The target was an Htaa domain-containing protein from Corynebacterium, possibly a single domain of it: MSTEMSNVVGAWSGIALPSRADASEGIVEVAGTTVRFGELELDYEGPAASGSFTPESFTLRSVTTRVSGEAYVLAGSLFGQRSPLSLPEGLCAAVLVVEPGAEIAFACDEELAYAMVACTEGLRFDNVAVPAGSFGRTRAGHATHALKNTATQQAVAVVLGSRPASAR

The starting binder was a nanobody, numbered here sequentially along its chain: DVQLVESGGGLVQAGGSLRLSCAASGFTVKNSLLYWGRQAPGKGREWVSFIFSSDYLPAYASSVKGRFTISRDNAKNTLYLQMNNLKPEDTALYYCAKVHKGDTPDFASWGQGTQVTVSS

A model of the two together, with the target as the first chain:
């Protein structure tokens, strides 16, 4: 049974989480308005697209500790990486695998609103706890965001960014 | 163009204090992810302190927490590092950095640095 959420942030209208927190394998595909990576599904509002690619993971270093995390960029640009999928402008998505104690910070596009979806327990987004199976989000206008794994085991998060519907 | 110019380094006895400044141009410090890093002789670069948007408390490396304070003056477009109770192991070239939009702190513009030397 997967966990599903709606209206996560901006044009990201839905997400279905995998039953296992395993985001390190597979192909990223878009068909219609659904992006898939393993059991992870992301739905967006906008023009249909098609395409696929094999993502490469990359290391994210913690700003406060010597541990790290890994990320896969699925759509748009995040963390200095870009997805080759031709999705509508202003959409971005990444999966993060975050070691215990890691705090991952990044510079943001102020025109986008961001959300962190917690696949596992112990995650905080902008220092606000986000229970597994839920998300935290912010309005557009932030130049920075950070997330932290406060658990004693590896955490999995999905970071989404979108132009907000009411912002011009 | 982004420019960062560090100043305030020097020679100081252990237990002493220094305040580093980083004058920024080409961007505003208010809405940027900024940090101080350092590089000791024969060692790799390490992150010392991060300052986020006004919604967050700054982050510090464990080796400097409680002794160093990062701050900014938005009117002067300047980043600071107040360093107290300095130790010989704090000896390093200190540099400030601005993380590029959409990037992690590994991808930043930084200045040439200012030397801090702490004698025992």
């Amino acid at each position: 049974m997967s966990t599903e959420m709606s209206n996560v942030v901006g044009a990201w209208s839905g997400i279905a989480l995998p039953s296992r927190a395993d985001a390190s394998e597979g192909i990223v595909e878009v068909a219609g308005t659904t992006v898939r990576f393993g059991e992870l599904e992301l739905d967006y509002e906008g023009p249909a697209a098609s395409g696929s690619f094999t993502p490469e993971s990359f290391t994210l270093r913690s700003v406060t500790t010597r541990v790290s995390g890994e990320a896969y960029v699925l759509a748009g640009s995040l963390f200095g990486q870009r997805s080759p999928l031709s999705l509508p402008e202003g959409l971005c998505a990444a999966v993060l695998v975050v070691e215990p104690g890691a705090e991952i910070a990044f510079a943001c596009d102020e025109e986008l609103a961001y959300a962190m979806v917690a696949c596992t327990e112990g995650l905080r987004f902008d220092n606000v706890a986000v229970p597994a199976g839920s998300f935290g989000r912010t309005r557009a206008g932030h130049a920075t965001h950070a997330l932290k794994n406060t658990a004693t085991q590896q955490a999995v998060a999905v970071v989404l960014g979108s132009r907000p519907a009411s912002a011009r | 163009d982004v420019q960062l110019v560090e100043s305030g380094g020097g020679l100081v006895q252990a237990g002493g204090s220094l305040r580093l400044s980083c004058a920024a141009s080409g961007f505003t410090v208010k809405n940027s992810l900024l940090y101080w890093g350092r590089q000791a002789p024969g060692k790799g670069r390490e992150w010392v302190s991060f300052i986020f948007s006004s919604d967050y408390l700054p982050a510090y490396a464990s080796s400097v927490k409680g002794r160093f304070t990062i701050s900014r003056d938005n009117a002067k477009n300047t980043l600071y590092l107040q360093m107290n109770n300095l130790k010989p192991e704090d000896t390093a070239l200190y540099y400030c950095a601005k993380v590029h939009k959409g990037d992690t702190p590994d991808f930043a513009s930084w200045g040439q640095g200012t030397q801090v030397t702490v004698s025992s």

Every structure and outcome below reflects a computer's prediction of the interface, and none was measured in a lab.

## Gly102 to Arg

The first replacement put arginine at Gly102, in the binder's CDR3 loop, whose backbone hydrogen-bonded to the backbones of target Phe79, Gly80 and Ala107. The variant scored far below its parent, the starting design, and had no reliable predicted placement. Backbones that meet this closely probably leave little room for a long side chain.

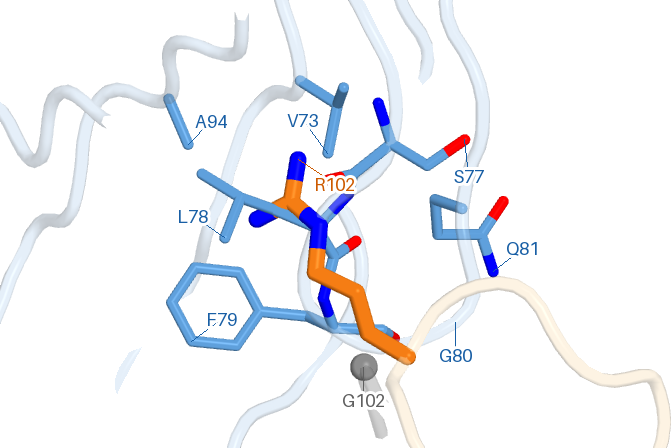
Gly102 to Arg, overlaid on the parent's pose, with the old residue gray, the new one orange and target residues, including Phe79, Gly80 and Gln81, blue. Each close-up shows one of several predicted models, with close polar atoms joined by dashes; the text follows the consensus of the predictions, so the two can differ.

## Leu33 to Ala

Leu33, in the binder's CDR1, lay against target Ala105, Phe106, Ala107 and Thr144. Shortening it to alanine gave a score far below the parent's and left the binding arrangement uncertain. A lone methyl group likely could not cover the strand surface that leucine had buried.

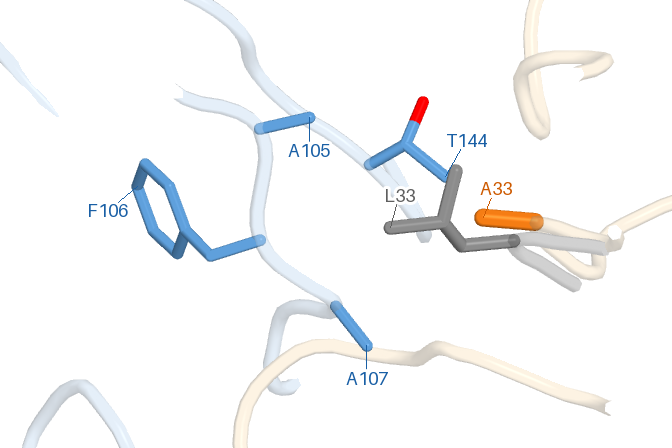
Leu33 to Ala, overlaid on the parent's pose beside target Ala105, Phe106, Ala107 and Thr144.

## Asp103 to Gly

Glycine replaced binder Asp103, which hydrogen-bonded through its side chain to the backbone of target Gly80, and through its backbone to that of target Ala107. This variant scored above the parent and became the new parent.

Gly103 kept the Ala107 bond and gave up the one to Gly80. The aspartate's bond may not have repaid the cost of drawing a charge out of water, or glycine may have let the loop bend more comfortably.

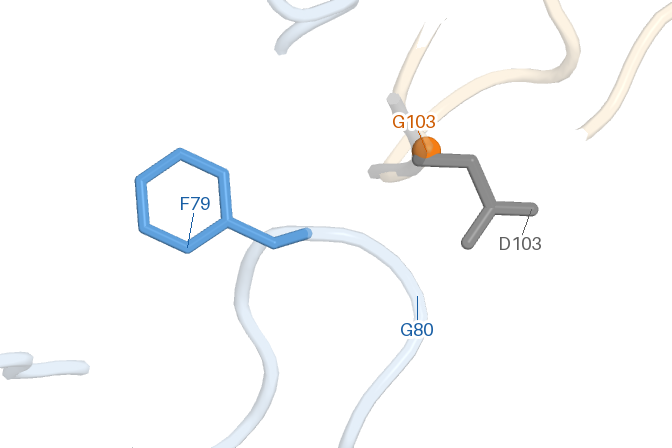
Asp103 to Gly, with target Phe79 and Gly80.

## Asn31 to Phe

Binder Asn31, in CDR1, only grazed target Glu110 and Ala143. With phenylalanine there, the design scored far below the parent, and no dependable complex emerged. Such light contacts do not explain the drop, although a large nonpolar ring may be a poor neighbor for a glutamate.

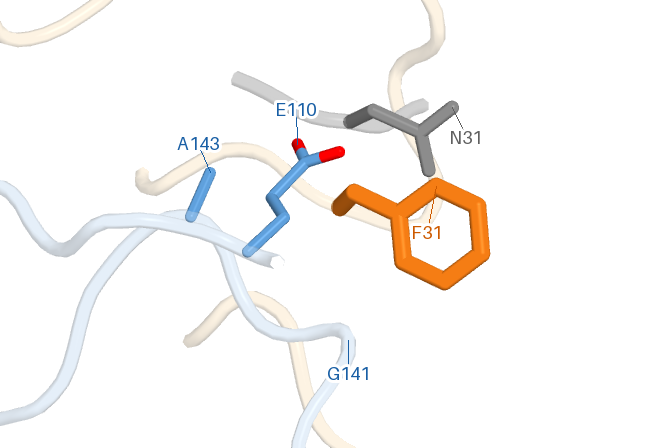
Asn31 to Phe, near target Glu110, Gly141 and Ala143.

## Val99 to Ala

In the binder's CDR3, Val99 rested on target Ala107 and was trimmed to alanine. The result scored far below the parent, with its position on the target unresolved. Because the target offers only a small side chain here, valine's branches were probably needed to close the gap.

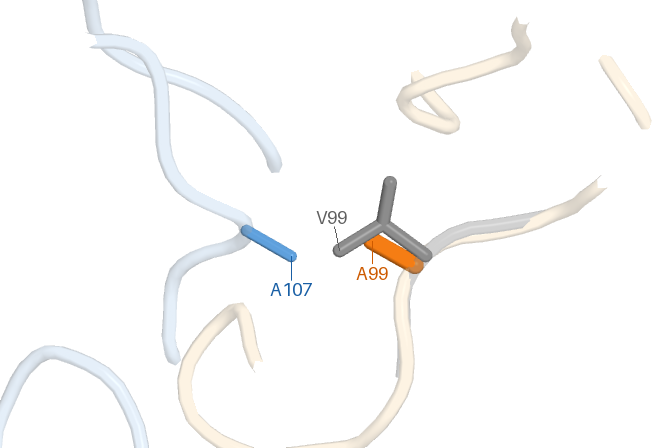
Val99 to Ala, superimposed on the parent's pose next to target Ala107.

## Asp106 to Leu

Binder Asp106, also in CDR3, formed a salt bridge with target Arg61. A leucine in its place scored far below the parent, and the prediction did not settle on a complex. Leucine has a similar branched shape but no charge, which suggests that the pairing with arginine mattered.

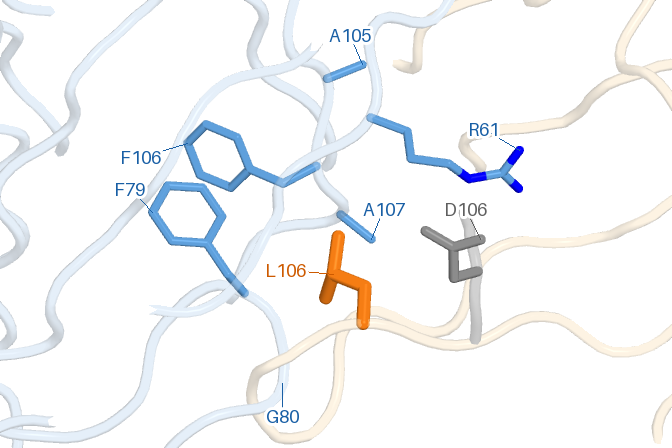
Asp106 to Leu, overlaid on the parent's pose among target residues including Arg61, Phe79 and Gly80.

## Leu33 to Trp

Tryptophan took the place of binder Leu33, over target Thr144 and the strand from Ala105 to Ala107. The variant scored far below the parent and could not be placed with confidence. The double ring may have held the binder too far from the strand for the nearby backbone bonds to form.

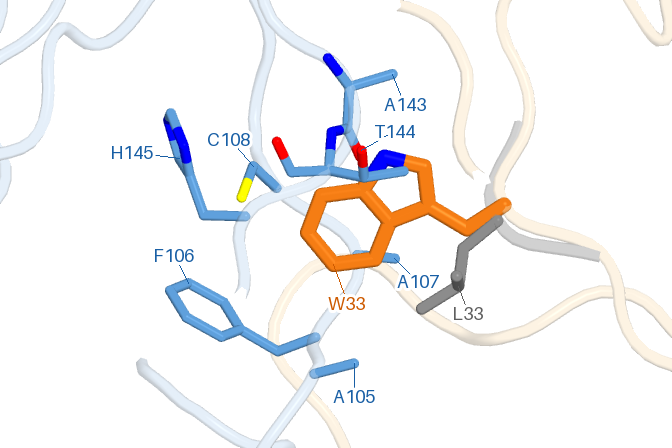
Leu33 to Trp, laid onto the parent's pose near target Ala105 to Cys108 and Ala143 to His145.

## Lys101 to Asn

Lys101, in the binder's CDR3, leaned against target Asp109 before its replacement by asparagine. The score fell far below the parent's, and the new contacts were too uncertain to read. Shorter and neutral, asparagine presumably lacked the reach and positive charge that suit an acidic neighbor.

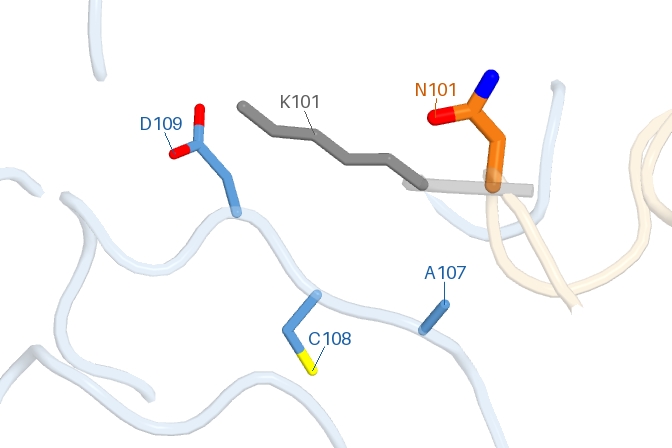
Lys101 to Asn, overlaid on the parent's pose with target Ala107, Cys108 and Asp109.

## Leu33 to Tyr

This variant put tyrosine at binder Leu33, facing target Ala105, Phe106, Ala107 and Thr144. It scored far below the parent, without a trustworthy binding geometry. The rigid ring probably fitted poorly, and its hydroxyl would have needed a polar partner if buried.

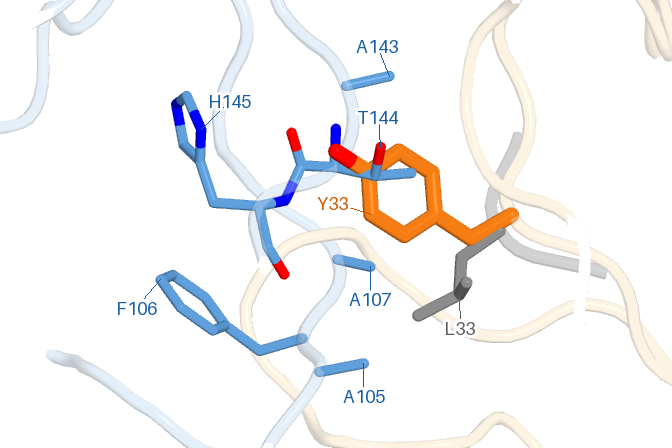
Leu33 to Tyr, superimposed on the parent's pose near target Ala105 to Ala107 and Ala143 to His145.

## Leu33 to Phe

Binder Leu33 was next replaced by phenylalanine, presenting a wholly nonpolar ring to the same target patch. This scored far below the parent and yielded no convincing complex, so tyrosine's hydroxyl was unlikely to have been the whole problem. With alanine and all three aromatics faring poorly, the patch seemed to select for leucine's size and shape.

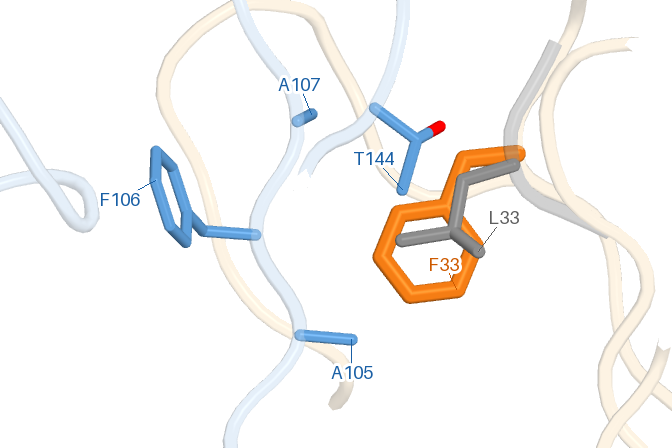
Leu33 to Phe, with target Ala105, Phe106, Ala107 and Thr144.

## Ala59 to His

Ala59, in the binder's CDR2, made only glancing contact with target Val63, Thr64 and Glu103. Replacing it with histidine put the score far below the parent's.

His59 pressed against target Thr64 and Glu103 and hydrogen-bonded to the latter. Elsewhere, binder Thr104 gained contact with target Leu60, while binder Ser53 lost its hydrogen bonding to target Thr144. The larger residue may have shifted the binder, but these mixed changes do not clearly account for so large a drop.

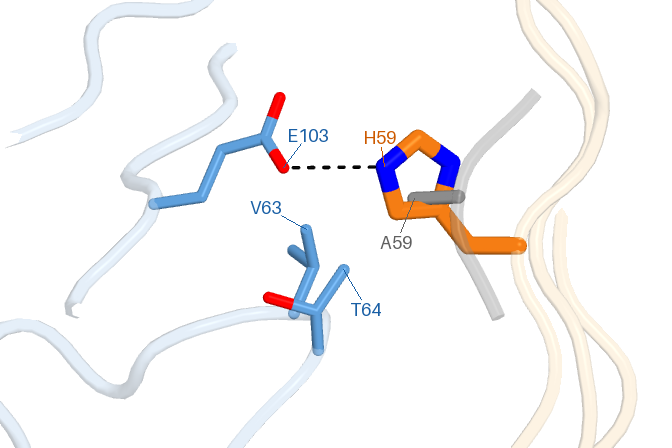
Ala59 to His, with target Val63, Thr64 and Glu103.

## Val99 to Tyr

Tyrosine replaced binder Val99, the side chain seated on target Ala107. The variant scored far below the parent, and its orientation remained in doubt. Together with the alanine result, this suggested a snug space that valine filled and tyrosine overfilled.

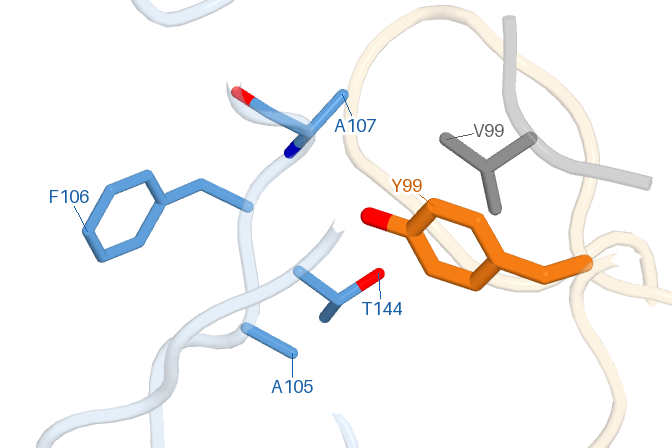
Val99 to Tyr, near target Ala105, Phe106, Ala107 and Thr144.

## Phe52 to Ile

Binder Phe52, in CDR2, covered target Ala105, Thr144 and Ala146. With isoleucine there, the variant scored above the parent and took over that role, carrying Gly103 along.

Ile52 stayed against target Ala105, and its backbone hydrogen-bonded to target Thr144. Binder Ser53 lost its hydrogen bonding to that threonine, and binder Leu33 lost contact with target Ala107. A compact, branched side chain may have seated the loop well enough to outweigh those losses.

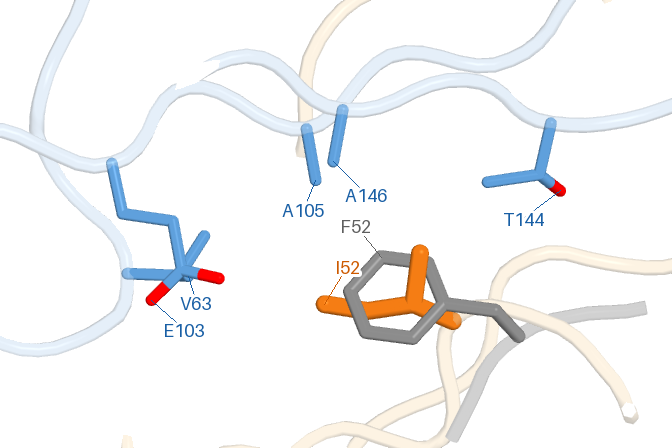
Phe52 to Ile, among target residues including Ala105, Thr144 and Ala146.

## Asp106 to Tyr

In the new parent, binder Asp106 still paired with target Arg61, and it was changed to tyrosine. The design scored far below the parent, with no credible placement. An aromatic ring can stack against arginine, but neither tyrosine nor leucine appeared able to stand in for the negative charge.

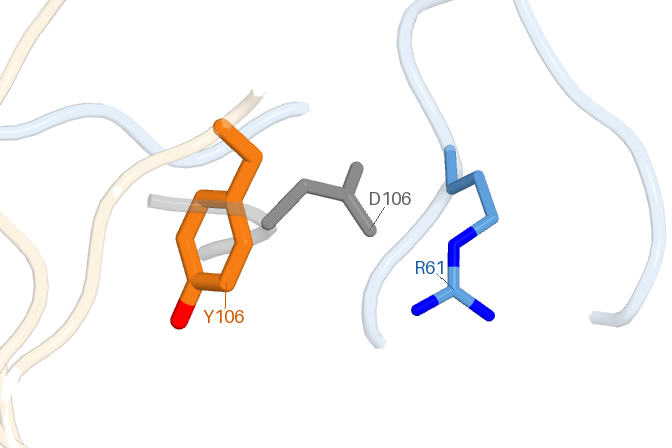
Asp106 to Tyr, overlaid on the parent's pose beside target Arg61.

## Ala59 to His alongside Ile52

Histidine was tried again at binder Ala59, which now lightly brushed target Val63 and Thr64. It scored far below the parent, and this time the complex itself was uncertain. The drop in both backgrounds suggested that histidine was too bulky or too polar for this spot.

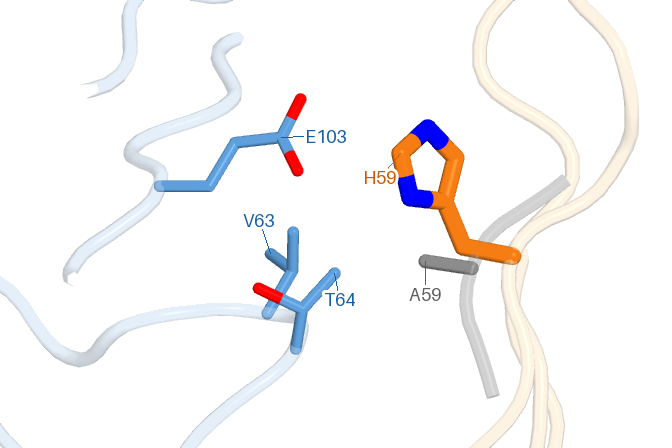
Ala59 to His in the Ile52 background, with target Val63, Thr64 and Glu103.

## Ile52 to Val

Binder Ile52, which touched target Ala105 and bonded through its backbone to target Thr144, was shortened by one carbon to valine. The score landed far below the parent's. Val52 kept the hydrogen bond but no longer reached Ala105. Both phenylalanine and isoleucine had made that contact, so its loss was the likely cause.

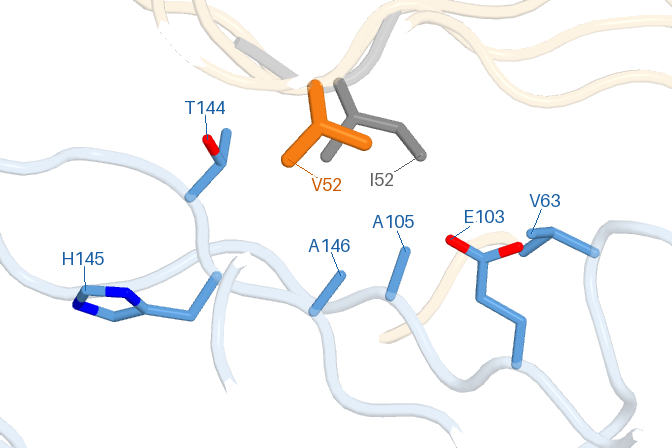
Ile52 to Val, among target residues including Val63, Ala105 and Thr144.

## Thr104 to Ser

Thr104, in the binder's CDR3, sat against target Phe79. Its replacement by serine scored far below the parent and left no interface firm enough to interpret. Serine keeps the hydroxyl but lacks threonine's methyl group, which may have supplied nonpolar contact or steadied the loop.

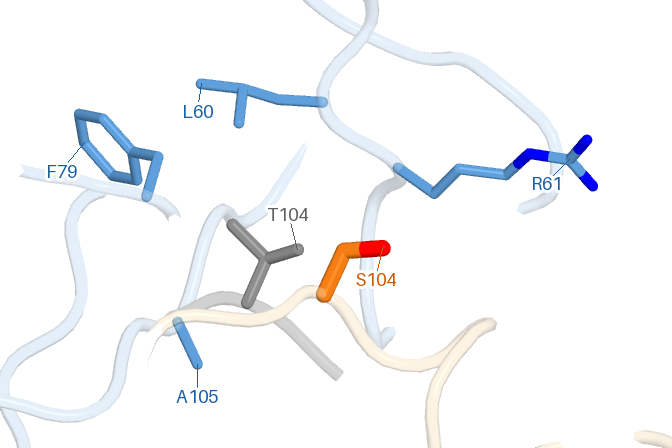
Thr104 to Ser, with target Leu60, Arg61, Phe79 and Ala105.

## What the predictions favored

The best design combined Asp103 to Gly with Phe52 to Ile. It scored far above the start and had a confidently predicted interface.

Its sequence was: DVQLVESGGGLVQAGGSLRLSCAASGFTVKNSLLYWGRQAPGKGREWVSFIISSDYLPAYASSVKGRFTISRDNAKNTLYLQMNNLKPEDTALYYCAKVHKGGTPDFASWGQGTQVTVSS

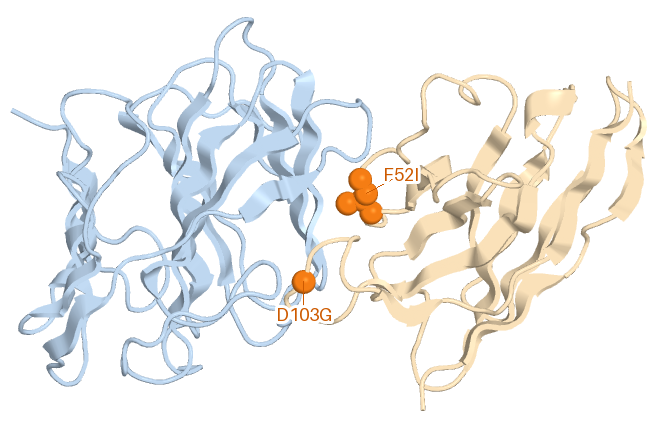
The whole final complex, with the target pale blue, the binder pale orange and the replacements Asp103 to Gly and Phe52 to Ile as orange spheres.

The predictions favored a binder whose CDR3 backbone lay directly against the target's. Binder Gly102 bonded to target Phe79, Gly80 and Ala107, and binder Gly103 also bonded to Ala107. Salt bridges flanked this glycine pair, joining binder Lys101 to target Asp109 and binder Asp106 to target Arg61.

Over the target strand from Ala105 to Ala107, the preference was for medium-sized, branched, nonpolar side chains: binder Leu33, Ile52 and Val99. Threonine was preferred to serine at binder position 104, against target Phe79. Other binder residues contributed contacts but were never varied: Trp47 and Phe50 around target Val63, Tyr56 at target Glu103, Asp126, Asn127 and Ala146, and Phe107 at target Gly80.

The binder changes to avoid, by these predictions, were aromatic rings at 33 or 99, phenylalanine at 31, histidine at 59, arginine at 102, loss of charge at 101 or 106, and trimming of Leu33, Ile52, Val99 or Thr104. Close fit and complementary charge appeared to serve this target better than added bulk.